Designing a nanobody against a Rhodococcus nitroreductase domain-containing protein

A phenylalanine at the end of a helix marked this site on the target, a nitroreductase domain-containing protein from Rhodococcus. A tyrosine preceded it, an aspartate and a histidine followed in a loop, and aromatic residues on strands lay nearby. The binder was a nanobody of 117 residues. Nothing was measured at the bench: the structures were computed, and each effect was judged from how a prediction rated the interface.

Target sequence: MGTGGTPSERTSLSLGSGAFQVYDESISDRLSDLLSHYFDHPRMYCFAQDWRGIQFFILDKLTQNKPETMVYIYDPARGIAEELLPYGLLLLRIADGTILNGCALDRFAFWLQQAGLSSLDVGQCITPRVFVFLGGNEEDYDTDPRSAIRPALRVCILEDEKEAER

Starting nanobody: EVQLVESGGGLVQTGGSLRLSCTASGSISRIRRMGWYRQVPGTQYELVAGISTFGITKYEDSVKGRFTISRDNAKNTLYLQMNSLKPEDTGMYYCAGREIGRRKLSWGQGTQVTVSS

In silico complex, binder last:
């Protein structure tokens, strides 16, 4: 019976060929730190994304075992963060696969076909050439669809280069 | 870039109260941090009170218990209720916020608060 020393809490999970992705602990920790800093809110716990780079998180990691804890989303392409639904309900929708109903699967399937891919790796997302909140079009990708693949870690904190600390 | 407009400043006696308002040109739910700053003569801007997208508040030590920050998302308005005012609270008060996807603070034009003895 073992185990000893094996740290593993969670491996990654991919649903819908990468349309919805549950992060392993390493990716989760890195994104959680990033988002906590970005939103100036301690102990945020980011645990999943969809293929569009929409991040799923709770506001306090210490509440992750409470099913009534509210899940939020952050959509970096649209520049929005909003409340979604209780964590227990989200976990049920992950378990039964119905979370995919909100993941724009027709668009994802079309993109996979154009890219000649069968799936998208956990931790990667697809972004338009110009984000929507900057005036871009969700369907305006590079000529080579594979060029639109971006690591979530690089996409989540996209900021105007003119920004200055005050 | 969001436009922010302050109101509610004025002259008040020591121990009095004022309520500042800051109305945003767009949804304040798209602003990841909003707050009230004041400029003390000869110094940089200081955060007086802040509120995150998710409702977590922060206060400068000198105003804790006297000032309350709040927001009304339906009205796109941020408030600062200032009670038990002291002469050292005198200054130009600014509403400022950081939008999602932007690093730079967006600033209002300011409203003067003067507390007389």
């Amino acid at each position: 019976m073992g185990t000893g020393g094996t740290p593993s809490e969670r491996t990654s999970l991919s649903l819908g060929s990468g349309a919805f992705q549950v992060y392993d602990e390493s990716i989760s920790d890195r994104l959680s730190d990033l988002l906590s800093h970005y939103f100036d809110h301690p102990r945020m716990y980011c645990f999943a994304q969809d293929w569009r780079g929409i991040q799923f998180f709770i506001l306090d990691k210490l509440t992750q075992n409470k099913p009534e804890t509210m899940v939020y989303i952050y959509d970096p392409a649209r520049g929005i963060a909003e409340e979604l639904l209780p964590y227990g309900l989200l976990l049920l929708r992950i378990a039964d696969g119905t979370i995919l109903n909100g993941c724009a699967l027709d668009r994802f399937a079309f993109w996979l076909q154009q890219a000649g891919l069968s799936s998208l790796d956990v931790g990667q997302c697809i972004t338009p050439r110009v984000f929507v909140f900057l005036g871009g079009n969700e369907e305006d990708y590079d000529t080579d669809p594979r060029s639109a693949i971006r690591p979530a870690l690089r996409v989540c904190i996209l900021e105007d280069e003119k920004e200055a600390e005050r | 870039e969001v436009q922010l407009v302050e109101s509610g400043g004025g002259l008040v006696q020591t121990g009095g109260s004022l309520r500042l308002s800051c109305t945003a040109s767009g949804s304040i739910s798209r602003i990841r941090r909003m707050g009230w700053y004041r400029q003390v003569p000869g110094t940089q801007y200081e955060l007086v009170a802040g509120i995150s997208t998710f409702g977590i508040t922060k206060y400068e030590d000198s105003v804790k218990g006297r000032f309350t920050i709040s927001r009304d998302n339906a009205k796109n308005t941020l408030y600062l209720q200032m009670n038990s005012l002291k002469p050292e609270d005198t200054g130009m008060y600014y509403c400022a916020g950081r939008e999602i996807g932007r690093r730079k603070l967006s600033w209002g034009q300011g409203t003067q608060v003067t507390v007389s003895s």

Residues are numbered sequentially along each chain, not by an antibody convention. In the starting model, the binder's CDR1 reached target Tyr38 and Phe39 through Arg32, and target Asp40 through Arg33. From CDR2, Phe54 lay against the target's Phe39, Phe57, Leu59, Tyr72 and Ala81. CDR3 touched target Tyr38, Glu163 and the region around Gly79. Each mutant was made from the baseline, meaning the best design up to that point, and compared with it.

1. Glutamate in place of Gly101, in the binder's CDR3, was predicted to impair binding. The glycine's backbone had formed a hydrogen bond to target Tyr38, and the mutant could not be placed on the target with confidence. Glycine allows a close approach and backbone angles that other residues find costly, so a side chain may have crowded this contact or reshaped the loop. Gly101 stayed.

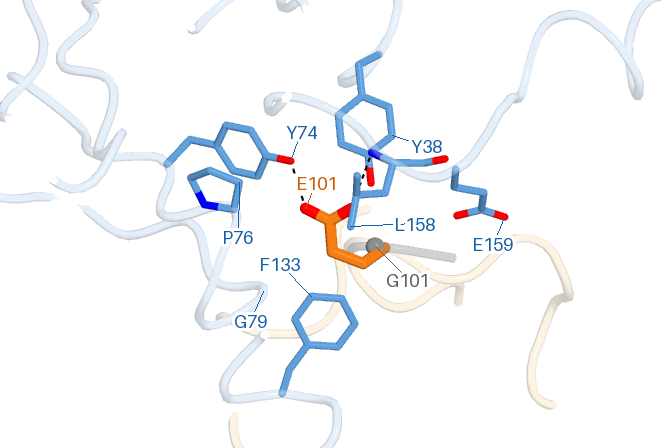
Glutamate in place of Gly101 near target Tyr38, Gly79, Phe133 and Glu159, with the old side chain gray, the new one orange and target residues blue, as in all the close-ups. Here and below, any dashes link polar atoms that lie close in one sampled model; the description keeps to bonds found in a majority of the models.

2. Asparagine in place of Arg102, the next residue in CDR3, gave a predicted loss. The arginine had only grazed target Glu163, yet the mutant had no reliable binding mode. Its positive charge may have suited this acidic stretch of the target, but so faint a contact did not explain the result. The arginine was retained.

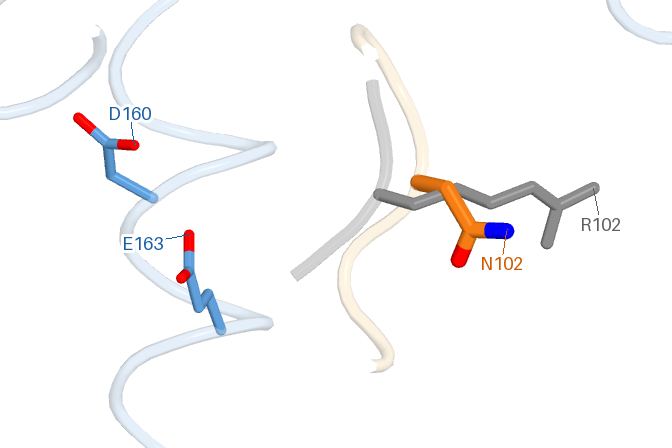
Asparagine in place of Arg102, with target Asp160 and Glu163.

3. Valine in place of Gly101 was computed to be unfavorable. The model again failed to settle on a complex, leaving the backbone hydrogen bond to target Tyr38 unsupported. Since a charged and a nonpolar replacement had both done poorly, the likelier problem was the presence of a side chain, or the loss of glycine's flexibility. The baseline was unchanged.

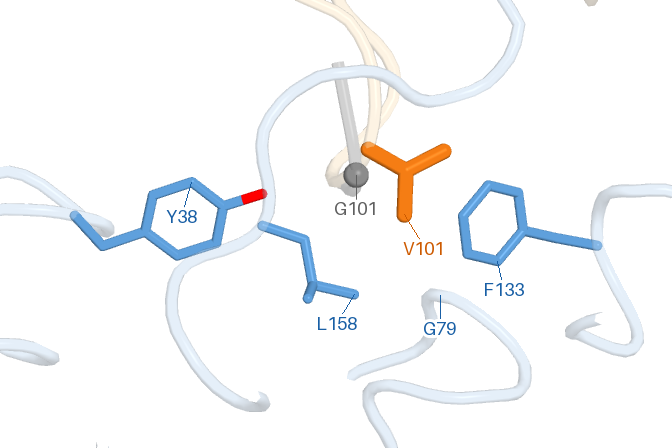
Valine in place of Gly101, among target Tyr38, Gly79, Phe133 and Leu158.

4. Glutamine in place of Ile31, in CDR1, left predicted binding about the same. Neither side chain made a consistent contact with the target. Elsewhere, binder Arg102 gained a salt bridge to target Glu163, while binder Glu1 came close to that same negative charge, and the two effects may have offset each other. The mutation was not adopted.

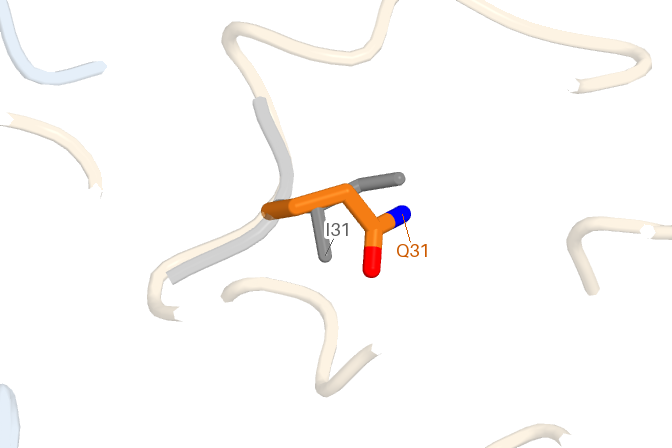
Glutamine in place of Ile31, with no target residue near enough to be drawn.

5. Asparagine in place of Lys58 in CDR2, with leucine in place of Ile100 and valine in place of Lys104 in CDR3, was predicted to impair binding. Lys58 had formed a salt bridge with target Asp40, Ile100 had rested on target Tyr74, Gly79 and Ile80, and the backbone of Lys104 had hydrogen-bonded to target Glu163. The mutant's position on the target was uncertain. Removing the salt bridge or altering the branching at position 100 could each have mattered, but the effects could not be separated. None was kept.

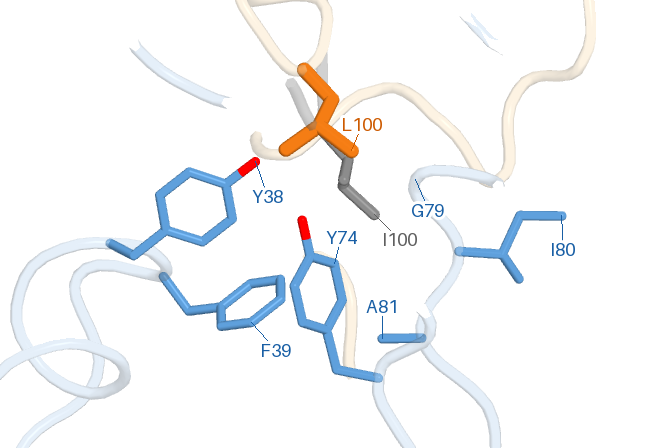
Leucine in place of Ile100, with target Tyr38, Phe39, Tyr74, Gly79, Ile80 and Ala81.

6. Asparagine in place of Ile56, in CDR2, brought a predicted gain. Isoleucine had simply leaned on target His41. Asparagine preserved that contact and added a hydrogen bond to the backbone of target Asp40. Its neighbors also engaged, binder Ser52 with target Asp40 and binder Phe54 with target His41. This polar target loop apparently offered more than a purely aliphatic side chain could use. The mutant became the baseline.

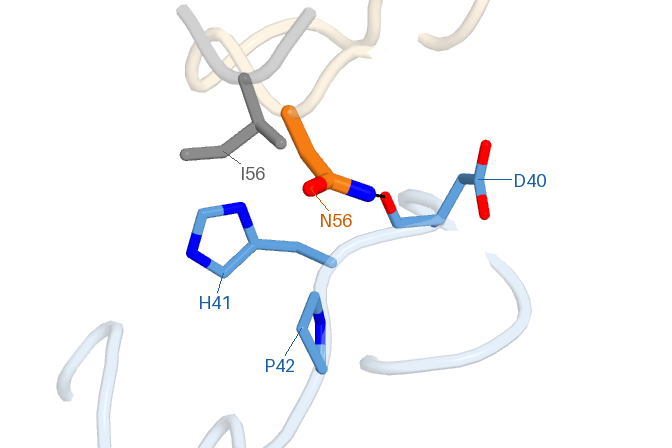
Asparagine in place of Ile56, beside target Asp40, His41 and Pro42.

7. Tyrosine in place of Arg32, in CDR1, was computed to be unfavorable. Both residues lay against target Tyr38 and Phe39, but only arginine hydrogen-bonded to the Tyr38 backbone. Binder Ser52 also lost its contact with target Asp40, and binder Asn56 its packing on target His41. The broad, rigid ring may have fitted poorly against the helix and eased CDR2 away from the adjoining loop. Arg32 remained.

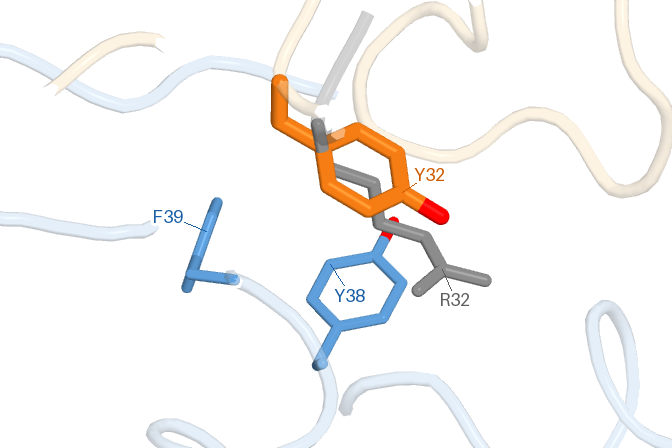
Tyrosine in place of Arg32, next to target Tyr38 and Phe39.

8. Tyrosine in place of Phe54, in CDR2, produced a large predicted loss. The phenylalanine had been nested among target Phe39, His41, Phe57, Leu59 and Tyr72, and with the tyrosine no convincing complex emerged. The only chemical difference was a hydroxyl at the ring's tip. In this mostly hydrophobic pocket, it probably lacked either room or a hydrogen-bonding partner to repay its removal from water. Phe54 was kept.

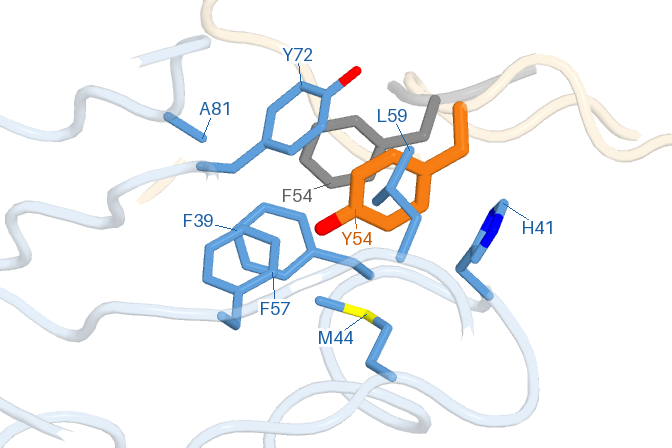
Tyrosine in place of Phe54, laid onto the earlier design's pose among target Phe39, His41, Phe57, Leu59 and Tyr72.

9. Tyrosine in place of Arg33, in CDR1, was computed to be roughly neutral. In this baseline the arginine had hydrogen-bonded to the backbone of target His37 and touched target Asp40. The tyrosine made no lasting contact, although binder Thr53 now met target Phe39. Either that packing compensated or the arginine's contacts had been worth little. The baseline stood.

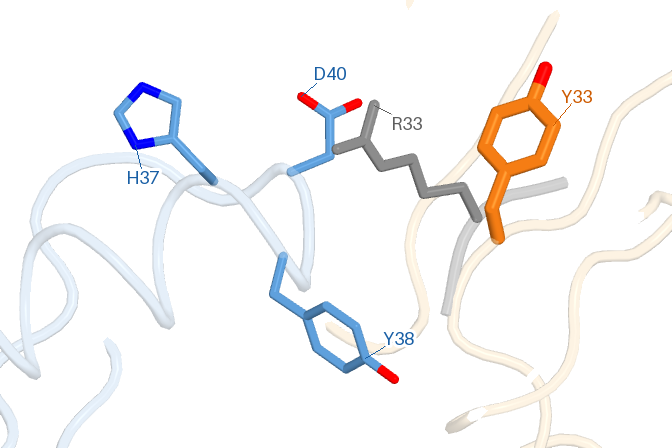
Tyrosine in place of Arg33, with target His37, Tyr38 and Asp40.

10. Tyrosine in place of Asn56 was predicted to improve binding. The hydrogen bond to the target Asp40 backbone disappeared, but the ring covered both His41 and Pro42 of the target. Binder Ser52 traded its packing on target Asp40 for a hydrogen bond to His41. Aromatic rings pack well against histidine and proline, and that broader contact seemed to outweigh the lost bond. Both replacements for the original isoleucine had thus engaged more of this loop, by different means. Tyr56 was carried forward.

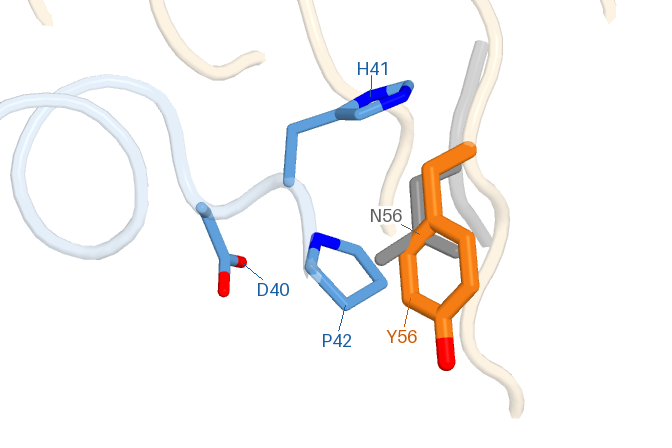
Tyrosine in place of Asn56, alongside target Asp40, His41 and Pro42.

11. Valine in place of Arg32, asparagine in place of Ser52 and valine in place of Ile100, one mutation in each CDR, together gave a predicted gain. Val32 still touched target Tyr38 and Phe39, without the arginine's backbone hydrogen bond to Tyr38 or its salt bridge to target Glu159. Asn52 bonded to the backbone of target Phe39, whereas serine had bonded to His41. Val100 kept target Gly79 and reached Phe133, giving up the isoleucine's contacts with Phe39, Tyr74 and Ile80. The nanobody shifted, bringing its Phe54 against target Met44 and its Arg98 against target Tyr38. Smaller side chains at 32 and 100 may have allowed a better seating, though no single mutation could be credited. All three entered the baseline.

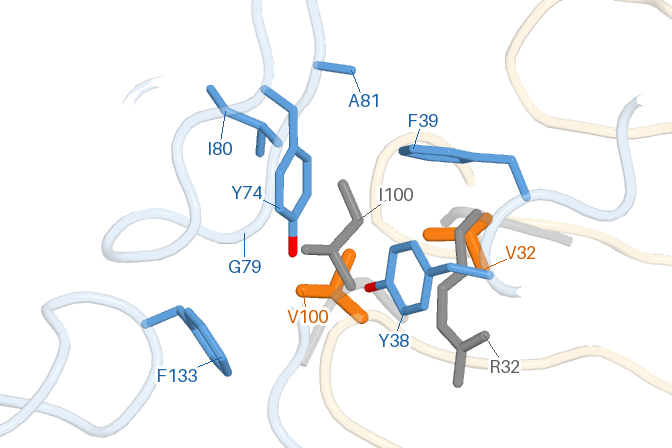
Valine in place of both Ile100 and Arg32, with target Tyr38, Phe39, Gly79, Ile80 and Phe133.

12. Arginine in place of Glu99, in CDR3, was predicted to impair binding. The glutamate had no regular partner on the target, and the arginine merely brushed target Tyr38. The binder nevertheless moved, and its Val100 left target Phe133. The charge reversal may have disturbed the conformation of CDR3, which already carried several basic residues. Glu99 stayed.

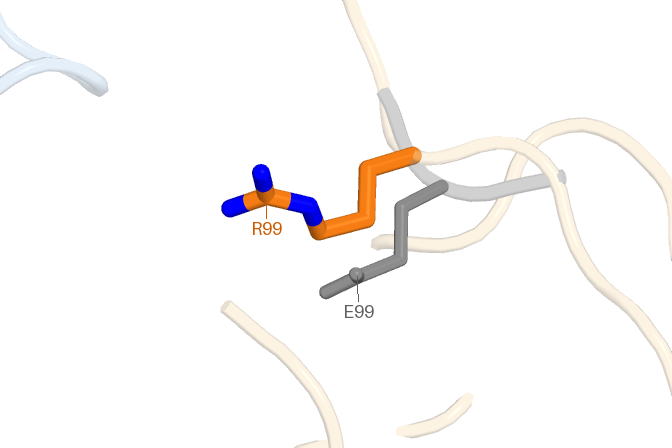
Arginine in place of Glu99, with no target residue close enough to show.

13. Glutamine in place of Ile31, now tested on the newer baseline, gave a predicted loss. As before, neither residue held a contact with the target. Binder Val100 exchanged target Phe133 for Tyr74 and Ile80, binder Phe54 lost target Ala81, and binder Arg30 gained a hydrogen bond to the target Gly79 backbone. The effect was presumably indirect, and showed that a mutation computed as neutral in one background need not be so in another. Ile31 was retained.

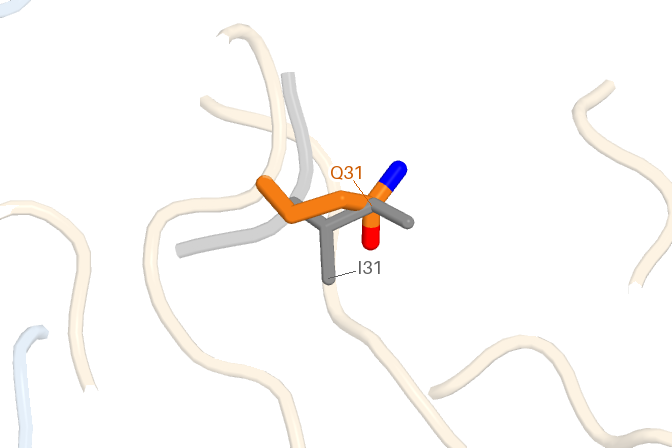
Glutamine in place of Ile31, again without a target residue in drawing range.

14. Asparagine in place of Ile28 and tyrosine in place of Val32 in CDR1, with isoleucine in place of Val100 in CDR3, were computed to be strongly unfavorable. Position 28 stayed clear of the target, and Tyr32 touched target Tyr38 and Phe39 as valine had. Ile100 returned to target Tyr74, Gly79 and Ile80, leaving Phe133. As the binder shifted, its Arg103 lost target Glu159 and its Asn52 gained a bond to the target Asp40 backbone. Added bulk at 32 and 100 may have undone the newer seating, consistent with the earlier Tyr32 mutant, but the blame could not be apportioned. The set was discarded.

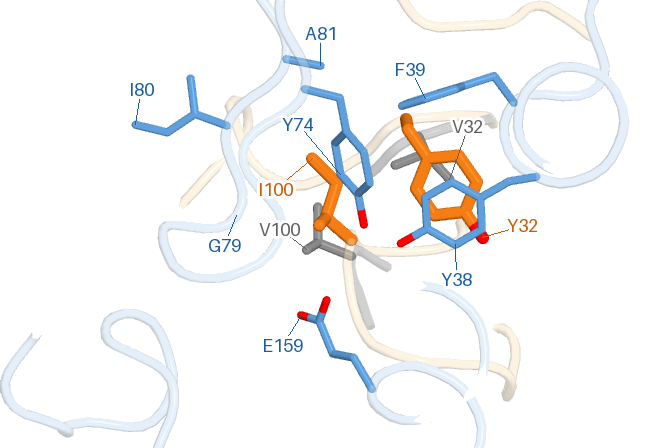
Isoleucine in place of Val100 and tyrosine in place of Val32, with target Tyr38, Phe39, Tyr74, Gly79 and Ile80.

15. Tryptophan in place of Phe54 led to a predicted loss. The indole kept most of the pocket contacts but not target Ala81, and the nanobody was displaced. Binder Thr53 left target Phe39, binder Val100 moved from target Phe133 to Tyr74 and Ile80, and binder Arg30 bonded to the target Gly79 backbone. The pocket appeared to admit the larger ring only at the expense of the surrounding fit. Phenylalanine remained.

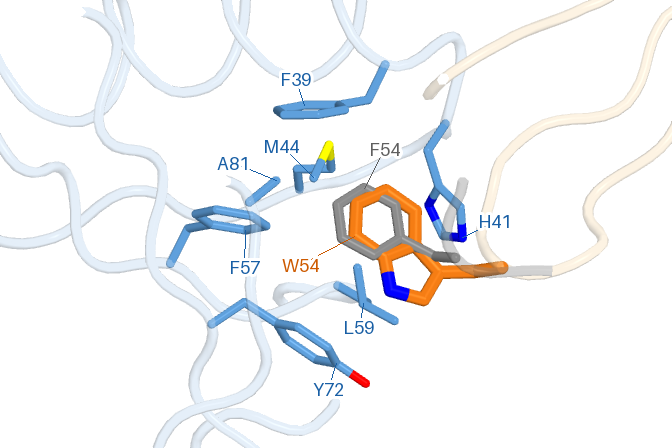
Tryptophan in place of Phe54, among target Phe39, His41, Met44, Phe57, Leu59, Tyr72 and Ala81.

16. Glutamine in place of Asn52, in CDR2, was predicted to impair binding severely. Asparagine had hydrogen-bonded to the backbone of target Phe39, and the mutant yielded no trustworthy docking. Glutamine carries the same amide on a chain one methylene longer, which suggested a tight space that the shorter serine and asparagine could occupy but glutamine could not. Asn52 was kept.

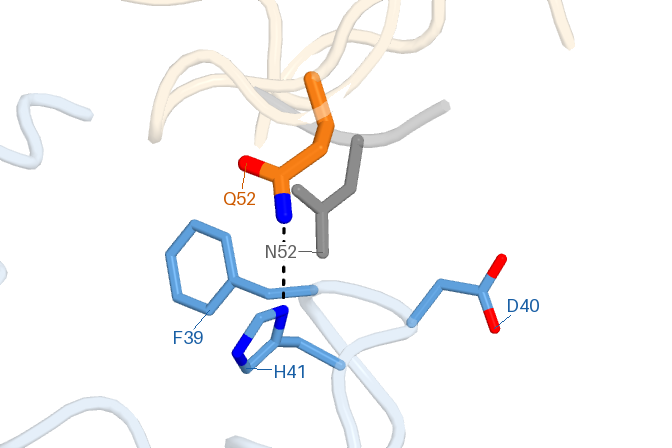
Glutamine in place of Asn52, near target Phe39, Asp40 and His41.

17. Tyrosine in place of Asn52, valine in place of Phe54 and lysine in place of Arg102 together caused a large predicted loss. No dependable arrangement of the two proteins was found. Tyrosine removed the amide that had bonded to target Phe39, and valine was probably too small to fill the aromatic pocket. Arg102 had no persistent target contact in this baseline. The CDR2 mutations were the likelier causes, though none was isolated. The baseline held.

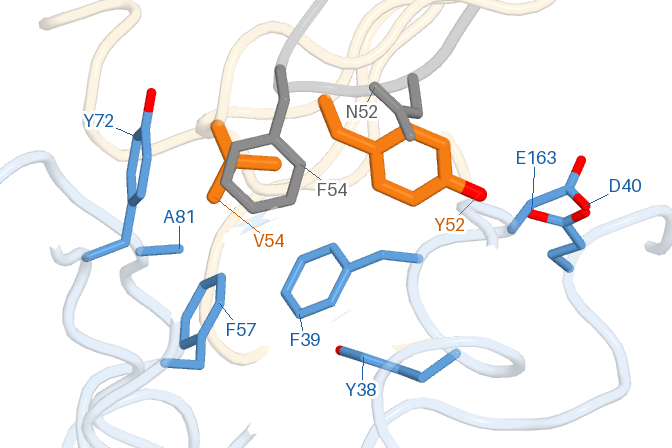
Valine in place of Phe54 and tyrosine in place of Asn52, with target Phe39, Asp40, Phe57, Tyr72 and Ala81.

18. Glycine in place of Lys104, in CDR3, was computed to be favorable. The lysine had only just reached target Glu161, and glycine made no stable contact. Elsewhere, binder Lys58 gained packing against target Asp40. Glycine may have let CDR3 relax, but the contacts offered little explanation. The mutation was adopted.

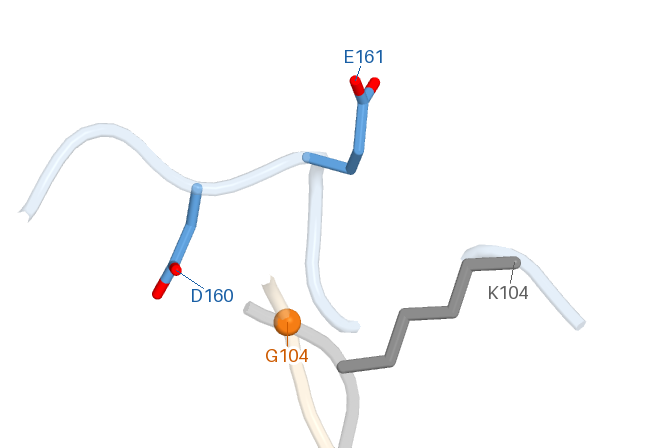
Glycine in place of Lys104, with target Asp160 and Glu161.

That last mutant was the best design overall, with a confidently modelled interface and a large predicted gain over the start. It carried Val32, Asn52, Tyr56, Val100 and Gly104.

Final nanobody: EVQLVESGGGLVQTGGSLRLSCTASGSISRIVRMGWYRQVPGTQYELVAGINTFGYTKYEDSVKGRFTISRDNAKNTLYLQMNSLKPEDTGMYYCAGREVGRRGLSWGQGTQVTVSS

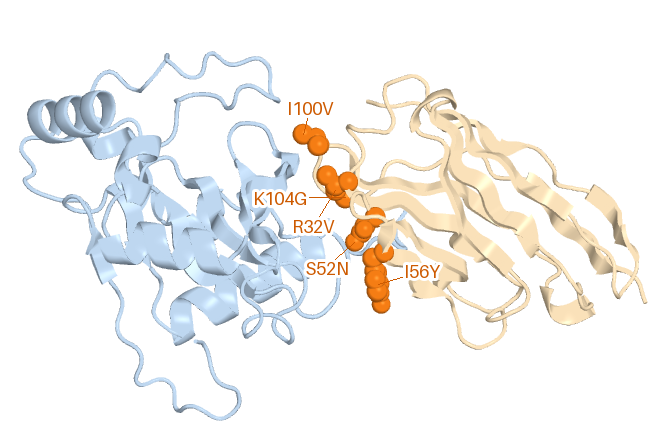
The whole final complex, with the target pale blue, the binder pale orange and the side chains that differ from the start as orange spheres.

For this target, the predictions favored an interface built around its Phe39 and the adjoining hydrophobic pocket. Binder position 54 needed phenylalanine to fill that pocket, position 52 suited a short amide reaching the target Phe39 backbone, and position 56 did best with tyrosine across target His41 and Pro42. Compact valines at 32 and 100, favored only as part of a combination, met target Tyr38 and Phe39, and target Gly79 and Phe133, respectively. Glycine was preferred at 101 and 104. Around this core, binder Arg33, Lys58 and Arg98 paired with target Glu163, Asp40 and Asp160, although those salt bridges were not tested individually in the final design.

The predictions argued against a hydroxyl or a larger ring at binder position 54, a longer side chain at 52, tyrosine at 32, and replacing Gly101. They also counseled care with Ile31, Glu99 and Arg102, where mutations were computed to be unfavorable despite little or no direct contact with the target.